# Nanobody design against RibT

The nanobody covered a largely helical surface of RibT, a riboflavin biosynthesis protein from Fructilactobacillus. Aromatic and charged side chains lay together on this surface, bordered by loops and the N-terminal strand. All structures and changes in binding described here were computed, and none was measured.

Target sequence: MLYKYRPEHEKVILGILTLTRRTEQVHYLPEELAWYADSKKRALYLWKDQFDNWAGVIGVEVTHHCLLVRKIILTPDAETYFNVFRILDNIRELYPNQPVIGTLQNQEVITRWERTTNE

Starting nanobody: EVQLVESGGGLVQAGESLRLSCAASGSTSGISLWGWYRQPPGKQREGVAAINNNGMTSYAESVKGRFAISKANAKNTVYLQMNSLRPEDTAVYYCKVEKKYGAYWGQGTQVTVSS

Modelled complex:
């Protein structure tokens, strides 16, 4: 389930970044948190998996026509299509009137998710 | 606003099967996860099986190959087929659904597996 980032979650983000060996992102975390907080169009979320573990960090930005998924960072055990598709389903529910798009790094999984969720 | 009612629990012998059902009512649009959880006697609640909107499933290692989760979208109902039951599967089984900002739980159904 997605939880909107709050200052008490900073230690959780650090733990996730450490487990994923993202040392550069750990270094710049204060600046990144400030950047997401500086606009109502940007949001940072934490992910709790189906076993109630903190397992992910998701960053999004509302653009002119789309909801841009800027990052999906999952712990190794949670790096599955099951979790990614749940995250994207939760994002679509939170932003129901905007097409979901990705970055160069994550667009392929977003395209796969869209193909499997057509009803 | 989502209400969940579990059914299908009971007393069975080891090696037998049970099928649990969970019917959802109320505001059922926007559900992102259907899941089964269990609480063994004197232990914390643990995840058993889950299914996404696109039909993908996830299982706890202890139940893989024995349990199968499925859903009937037209009935707003999820099922847990439990095969080759063991005494260790004895627990109260709970249904859960997740929406964008919340989770909803059923009241649970008792499953008891005797040796």
């Amino acid at each position: 389930m997605l939880y909107k980032y709050r200052p008490e979650h900073e230690k959780v983000i650090l733990g996730i970044l450490t487990l994923t060996r993202r040392t550069e992102q750990v270094h710049y975390l204060p600046e990144e948190l400030a950047w997401y907080a500086d606009s109502k169009k940007r949001a940072l979320y934490l992910w709790k998996d189906q076993f109630d573990n903190w397992a992910g960090v998701i960053g999004v930005e509302v653009t002119h026509h789309c909801l841009l998924v800027r990052k999906i960072i999952l712990t190794p055990d949670a790096e599955t299509y099951f979790n990614v598709f749940r995250i994207l389903d939760n994002i679509r529910e939170l932003y129901p009137n905007q097409p979901v798009i990705g970055t160069l790094q994550n667009q392929e999984v977003i395209t796969r998710w869209e193909r499997t969720t057509n009803e | 606003e989502v209400q969940l009612v579990e059914s299908g629990g009971g007393l069975v012998q080891a090696g037998e099967s049970l099928r649990l059902s969970c019917a959802a009512s109320g505001s059922t649009s926007g559900i992102s996860l259907w899941g089964w959880y269990r609480q063994p006697p004197g232990k914390q609640r643990e995840g058993v099986a889950a299914i996404n909107n696109n039909g993908m499933t996830s299982y706890a290692e202890s139940v893989k190959g024995r349990f199968a989760i499925s859903k009937a979208n037209a009935k707003n109902t999820v099922y847990l087929q439990m095969n080759s039951l063991r005494p260790e599967d004895t627990a109260v089984y709970y249904c859960k659904v997740e929406k964008k900002y919340g989770a909803y739980w059923g009241q649970g159904t008792q499953v008891t597996v005797s040796s």

Numbering is sequential along each chain and follows no antibody scheme. In the starting model, CDR1 and CDR2 gathered around target F82 and R86, framework Y37 hydrogen-bonded to the backbone of target Q50, and CDR3 reached target M1, R86, E93 and L94. Each variant was made from and compared with the baseline, the best design up to that point.

1. Y101Q, in CDR3, left predicted affinity about the same. The tyrosine had rested against target L94, whereas glutamine only grazed target M1, L2 and L94. The aromatic ring therefore seemed to offer little advantage in this setting, and the starting design remained the baseline.

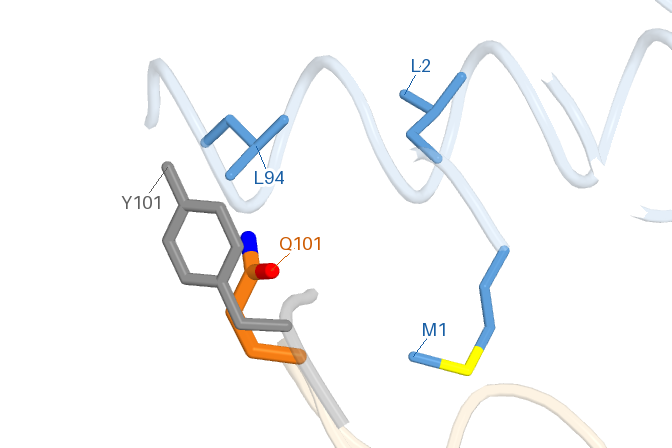
Y101Q is shown with the old side chain in gray, the new one in orange and target M1, L2 and L94 in blue. Here and below, any dashes link polar atoms that lie close in one sampled model; the discussion ignores those that don't recur across predictions.

2. A50R, in CDR2, underperformed in silico. The alanine had sat against target Q50 and F82, and with arginine the nanobody could not be placed reliably. A long, charged side chain probably did not fit the space that a methyl group had occupied.

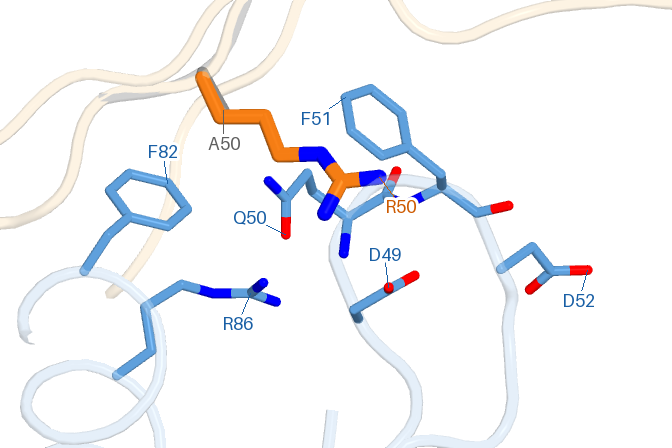
A50R is overlaid on the earlier pose, with target D49, Q50, F51, D52, F82 and R86.

3. L33A, in CDR1, gave a predicted loss. Leucine had lain against target F82 and R86, while the alanine variant had no dependable binding geometry. Shortening the side chain plausibly removed useful nonpolar contact with the phenyl ring and the arginine's hydrocarbon stem.

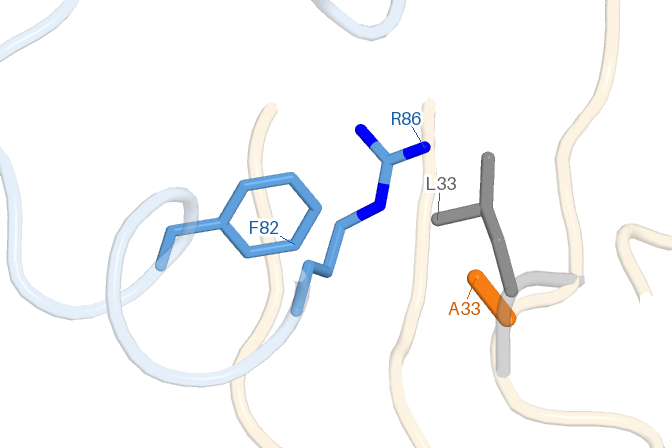
L33A is superimposed on the earlier pose beside target F82 and R86.

4. With S32G, in CDR1, predicted affinity increased. Serine had only brushed target R86 and N90, but the glycine backbone formed a hydrogen bond to R86. Glycine's conformational freedom may have let the loop settle more comfortably against the helix. The substitution was carried forward.

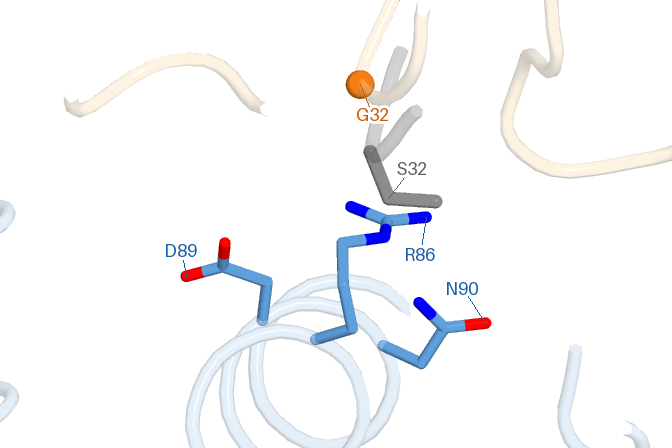
S32G is shown with target R86, D89 and N90.

5. N54R, in CDR2, outperformed the baseline in silico. Asparagine had contacted target T116. Arginine lay against target F85, formed a salt bridge with D89 and hydrogen-bonded to T117. These interactions apparently outweighed both the nearby positive charge of target R92 and the loss of the hydrogen bond from binder G32 to target R86. N54R joined S32G in the baseline.

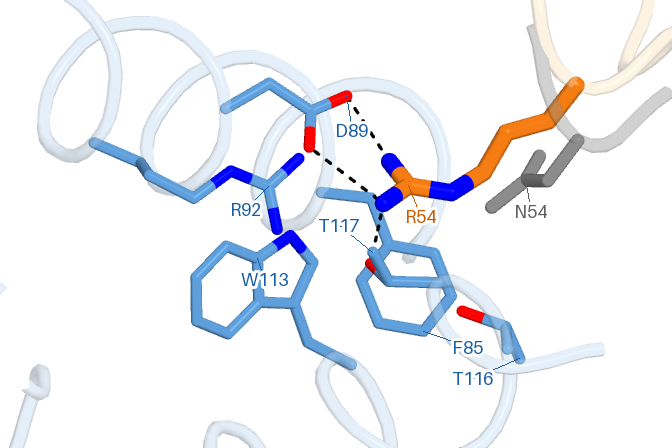
N54R appears among target F85, D89, R92, W113, T116 and T117.

6. L33F, in CDR1, caused a large predicted loss. Phenylalanine met target Q50, F82 and R86, just as leucine had. Elsewhere, binder R54 gained contact with target T116, but binder Y37 and S58 lost their packing against target F51 and Q50, respectively, and binder K96 lost a salt bridge to target D52. The bulkier ring may have pushed the nanobody away from that target loop.

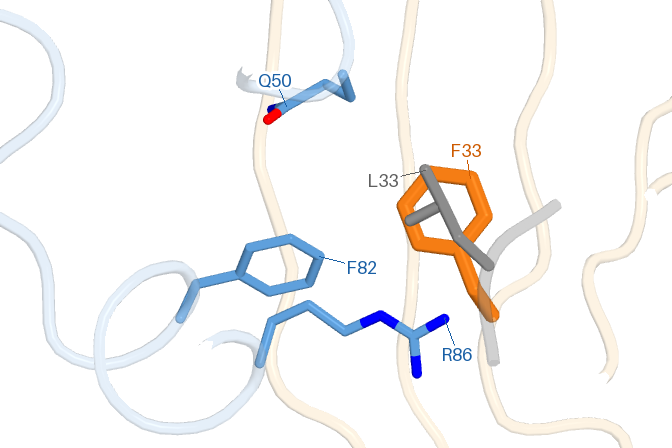
L33F is drawn beside target Q50, F82 and R86.

7. R54M, in CDR2, sharply decreased predicted affinity. Methionine lay against target F85, T116 and T117 but lacked the salt bridge to D89 and the hydrogen bond to T117. Binder Y37 and S58 also lost packing against target F51 and Q50. Nonpolar contact seemed a poor replacement for arginine's polar interactions.

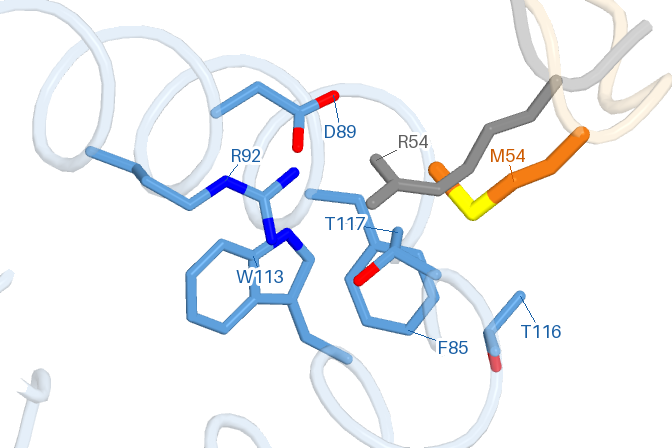
R54M is shown with target F85, D89, R92, W113, T116 and T117.

8. E98L, in CDR3, underperformed by a wide margin in silico. Glutamate had touched target M1 and formed a salt bridge with target R86, and the leucine variant yielded no trustworthy pose. Pairing with R86 was probably worth more than any relief from moving a negative charge away from target D52.

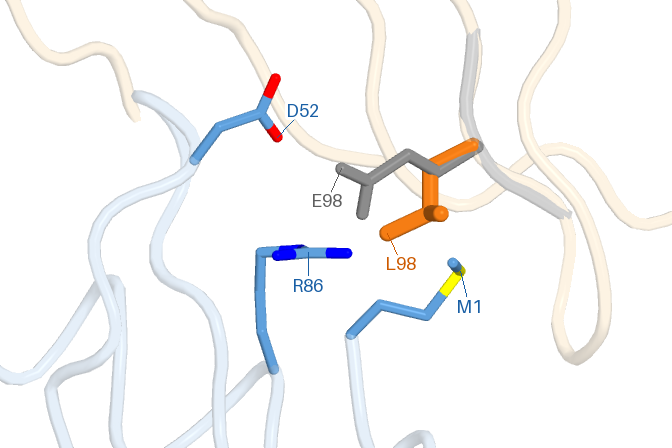
E98L is laid onto the earlier pose with target M1, D52 and R86.

9. G32T, in CDR1, made no appreciable difference to predicted affinity. Glycine only skimmed target R86 in this baseline, and threonine made no consistent target contact. The position thus appeared tolerant once R54 was present, with no strict need for glycine. G32 was retained.

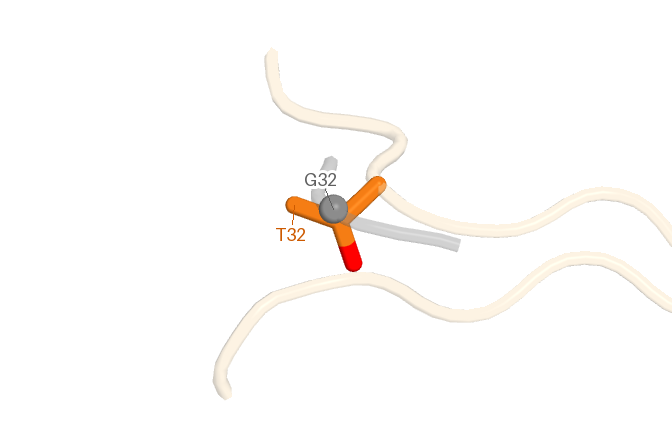
G32T is shown with no target residue near enough to be drawn.

10. S58G, in CDR2, brought a large predicted loss. Serine had hydrogen-bonded to target Q50 and fitted against both Q50 and F82. With glycine, the nanobody's placement became uncertain. Loss of the hydroxyl was a likely cause, although lost packing or a looser backbone could also have contributed.

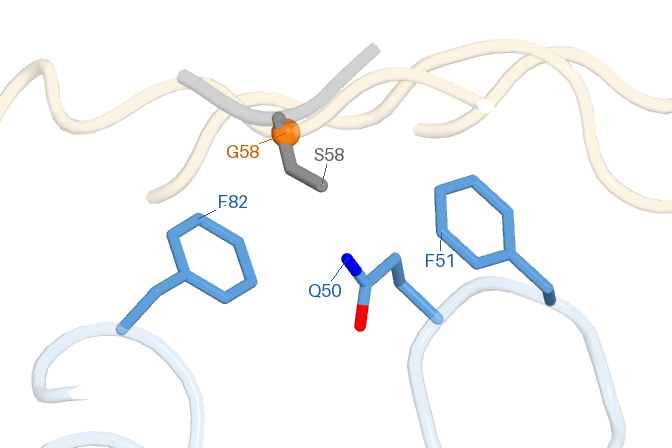
S58G appears beside target Q50, F51 and F82.

11. With R54G, in CDR2, predicted affinity decreased. Glycine kept none of arginine's contacts with target F85, D89 and T117. Binder G32 regained its hydrogen bond to target R86, while binder L33 lost contact with target Q50. The result again suggested that arginine's interactions mattered, though the contacts did not clearly explain why glycine cost less than methionine.

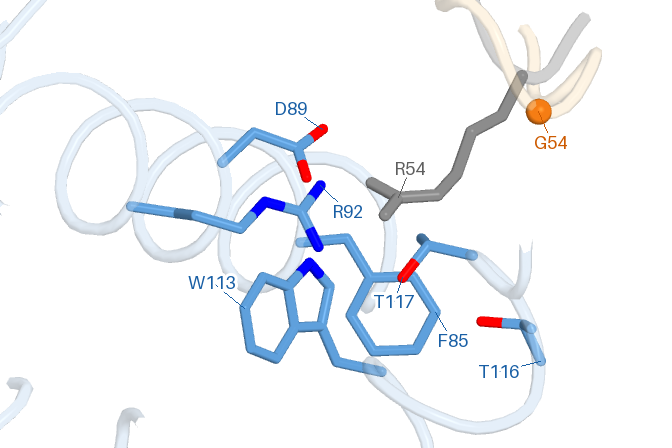
R54G is drawn with target F85, D89, R92, W113, T116 and T117.

12. M56I, in CDR2, underperformed in silico. Both side chains lay against the aromatic patch of target Y81, F82 and F85. Binder G32 and N52 gained contacts with target R86, while binder Y37 parted from target F51. Flexible methionine may have followed the rings better than β-branched isoleucine, but the contacts alone did not establish this.

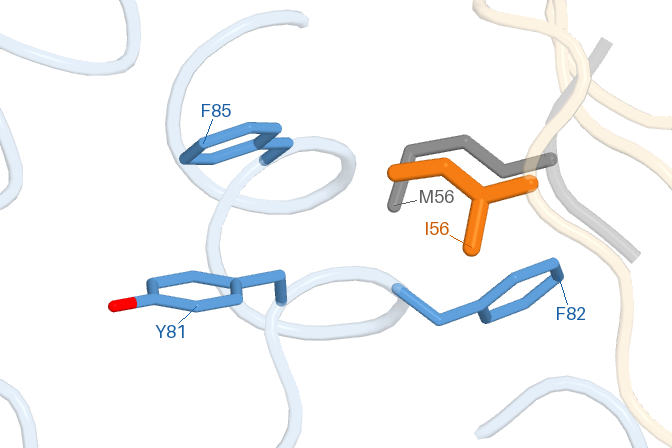
M56I is shown against target Y81, F82 and F85.

13. A50G, in CDR2, produced a steep decrease in predicted affinity. Alanine had rested on target Q50, and no reliable complex emerged with glycine. Taken with A50R, this suggested a snug site where a methyl group filled the space or steadied the binder's backbone.

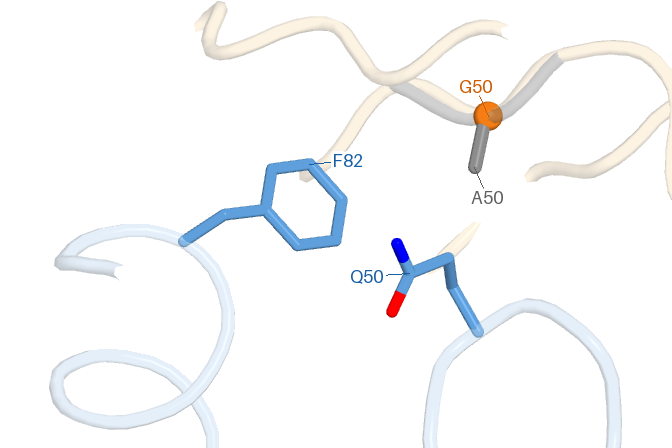
A50G is overlaid on the earlier pose beside target Q50 and F82.

14. G102L, in CDR3, was about neutral in silico. Like glycine, leucine made only glancing contact with target M1. Small rearrangements elsewhere may have offset one another: binder R54 gained contacts with target T116, binder Y37 shifted its packing from target F51 to Q50, and binder L33 lost contact with that glutamine. The baseline was unchanged.

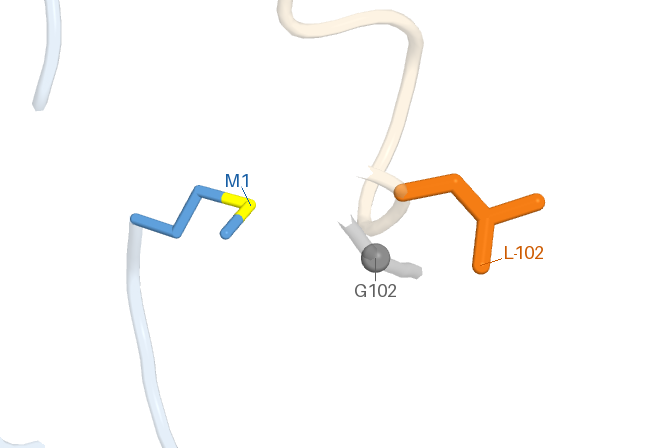
G102L is drawn with target M1.

15. G102Q, in CDR3, gave a predicted gain. Glutamine also scarcely reached target M1, so its own contacts did not explain the result. Farther away, binder N53 formed a backbone-to-backbone hydrogen bond with target E119, and binder K71 formed a salt bridge with the same residue. Binder R54 exchanged its hydrogen bond to target T117 for packing against T116, and binder K100 lost its contacts with target E93. The benefit may have been indirect, and G102Q was carried forward.

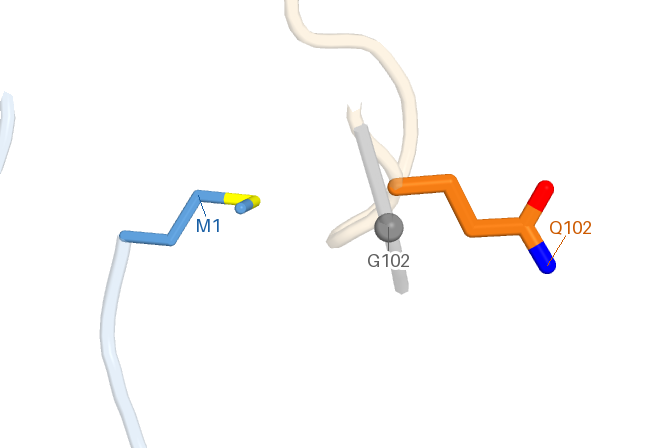
G102Q is shown with target M1.

16. Y101Q, in CDR3, now outperformed the baseline in silico and was kept. Tyrosine had contacted target N90 and L94 and hydrogen-bonded to their backbones. Glutamine still lay against both, and also met target M1 and L2, hydrogen-bonding to the L2 backbone. Binder N53 gained contact with target N118, while binder K71 and K96 lost their salt bridges. Since Y101Q had been neutral in variant 1, the intervening substitutions may have positioned it to engage the N-terminal strand.

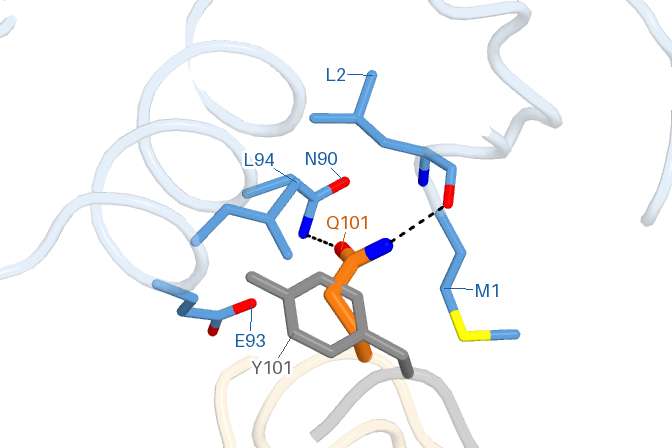
Y101Q appears with target M1, L2, N90, E93 and L94.

17. Y59W, in CDR2, left predicted affinity essentially unchanged. Either ring made only marginal contact with target F51, so the larger indole apparently found no useful extra surface. Y59 stayed in the baseline.

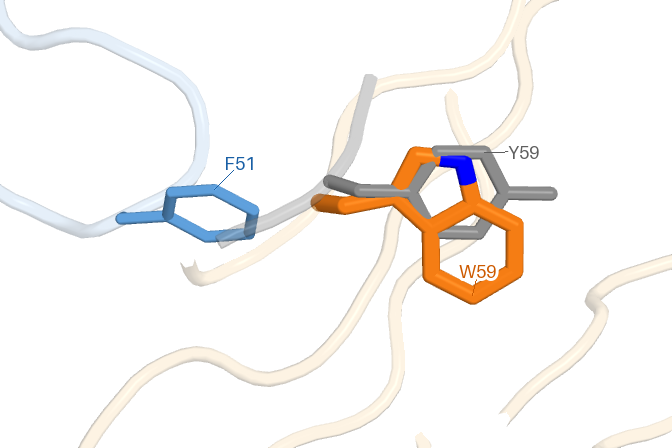
Y59W is drawn beside target F51.

18. Q101D, in CDR3, led to a predicted loss. Aspartate only grazed target M1, giving up glutamine's packing and its hydrogen bond to target L2. Binder K71 and K96 regained their salt bridges to target E119 and D52, but binder L33 lost contact with target R86. Aspartate is shorter, charged and has no side-chain hydrogen-bond donor, any of which may have made it a poorer partner for the strand.

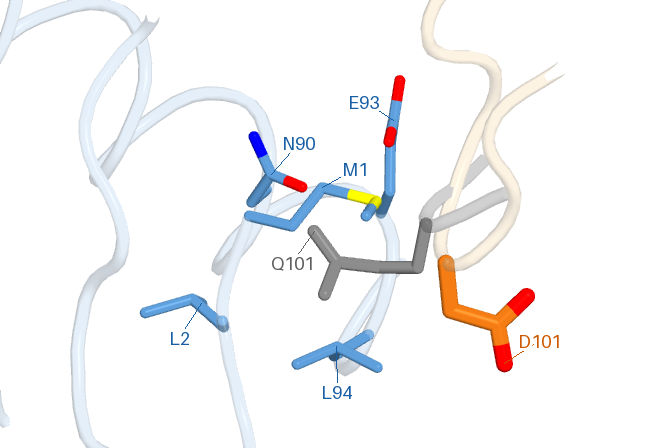
Q101D is shown with target M1, L2, N90, E93 and L94.

The best design was variant 16, which carried S32G, N54R, Y101Q and G102Q. It far outperformed the starting nanobody in silico, and its interface was predicted with confidence.

Final nanobody: EVQLVESGGGLVQAGESLRLSCAASGSTSGIGLWGWYRQPPGKQREGVAAINNRGMTSYAESVKGRFAISKANAKNTVYLQMNSLRPEDTAVYYCKVEKKQQAYWGQGTQVTVSS

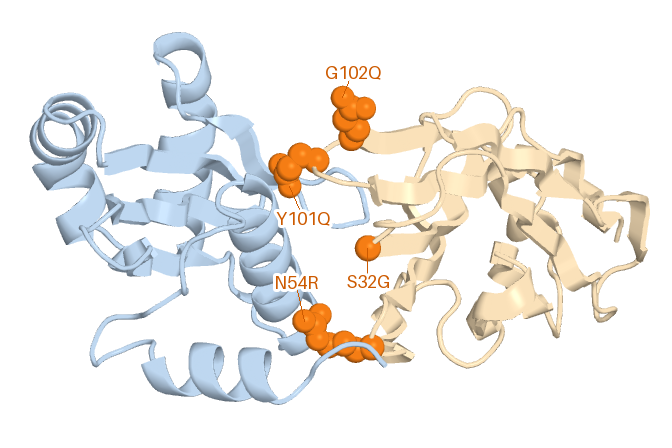
The final complex is shown with the target in pale blue, the binder in pale orange and the side chains that differ from the start as orange spheres.

The predictions favored a close fit around target Q50 and the aromatic patch of Y81, F82 and F85. On the binder, this meant leucine at 33, alanine at 50, flexible methionine at 56 and hydrogen-bonding serine at 58. They also favored complementary charges along the helix, with binder R54 facing target D89 and binder E98 facing target R86. Near the target's N-terminal strand, they preferred glutamine at binder 101, which reached the L2 backbone once the other retained substitutions were present. Glutamine at binder 102 helped for less clear reasons, and glycine at 32 improved on serine, although threonine later did about as well.

The changes to avoid, by these predictions, were shrinking or enlarging binder residues 33 and 50, removing the side chain at 58, β-branching at 56, replacing the charge at 54 or 98 with a nonpolar residue, and placing aspartate at 101. Extra hydrophobic bulk at binder 59 or 102 brought no predicted gain.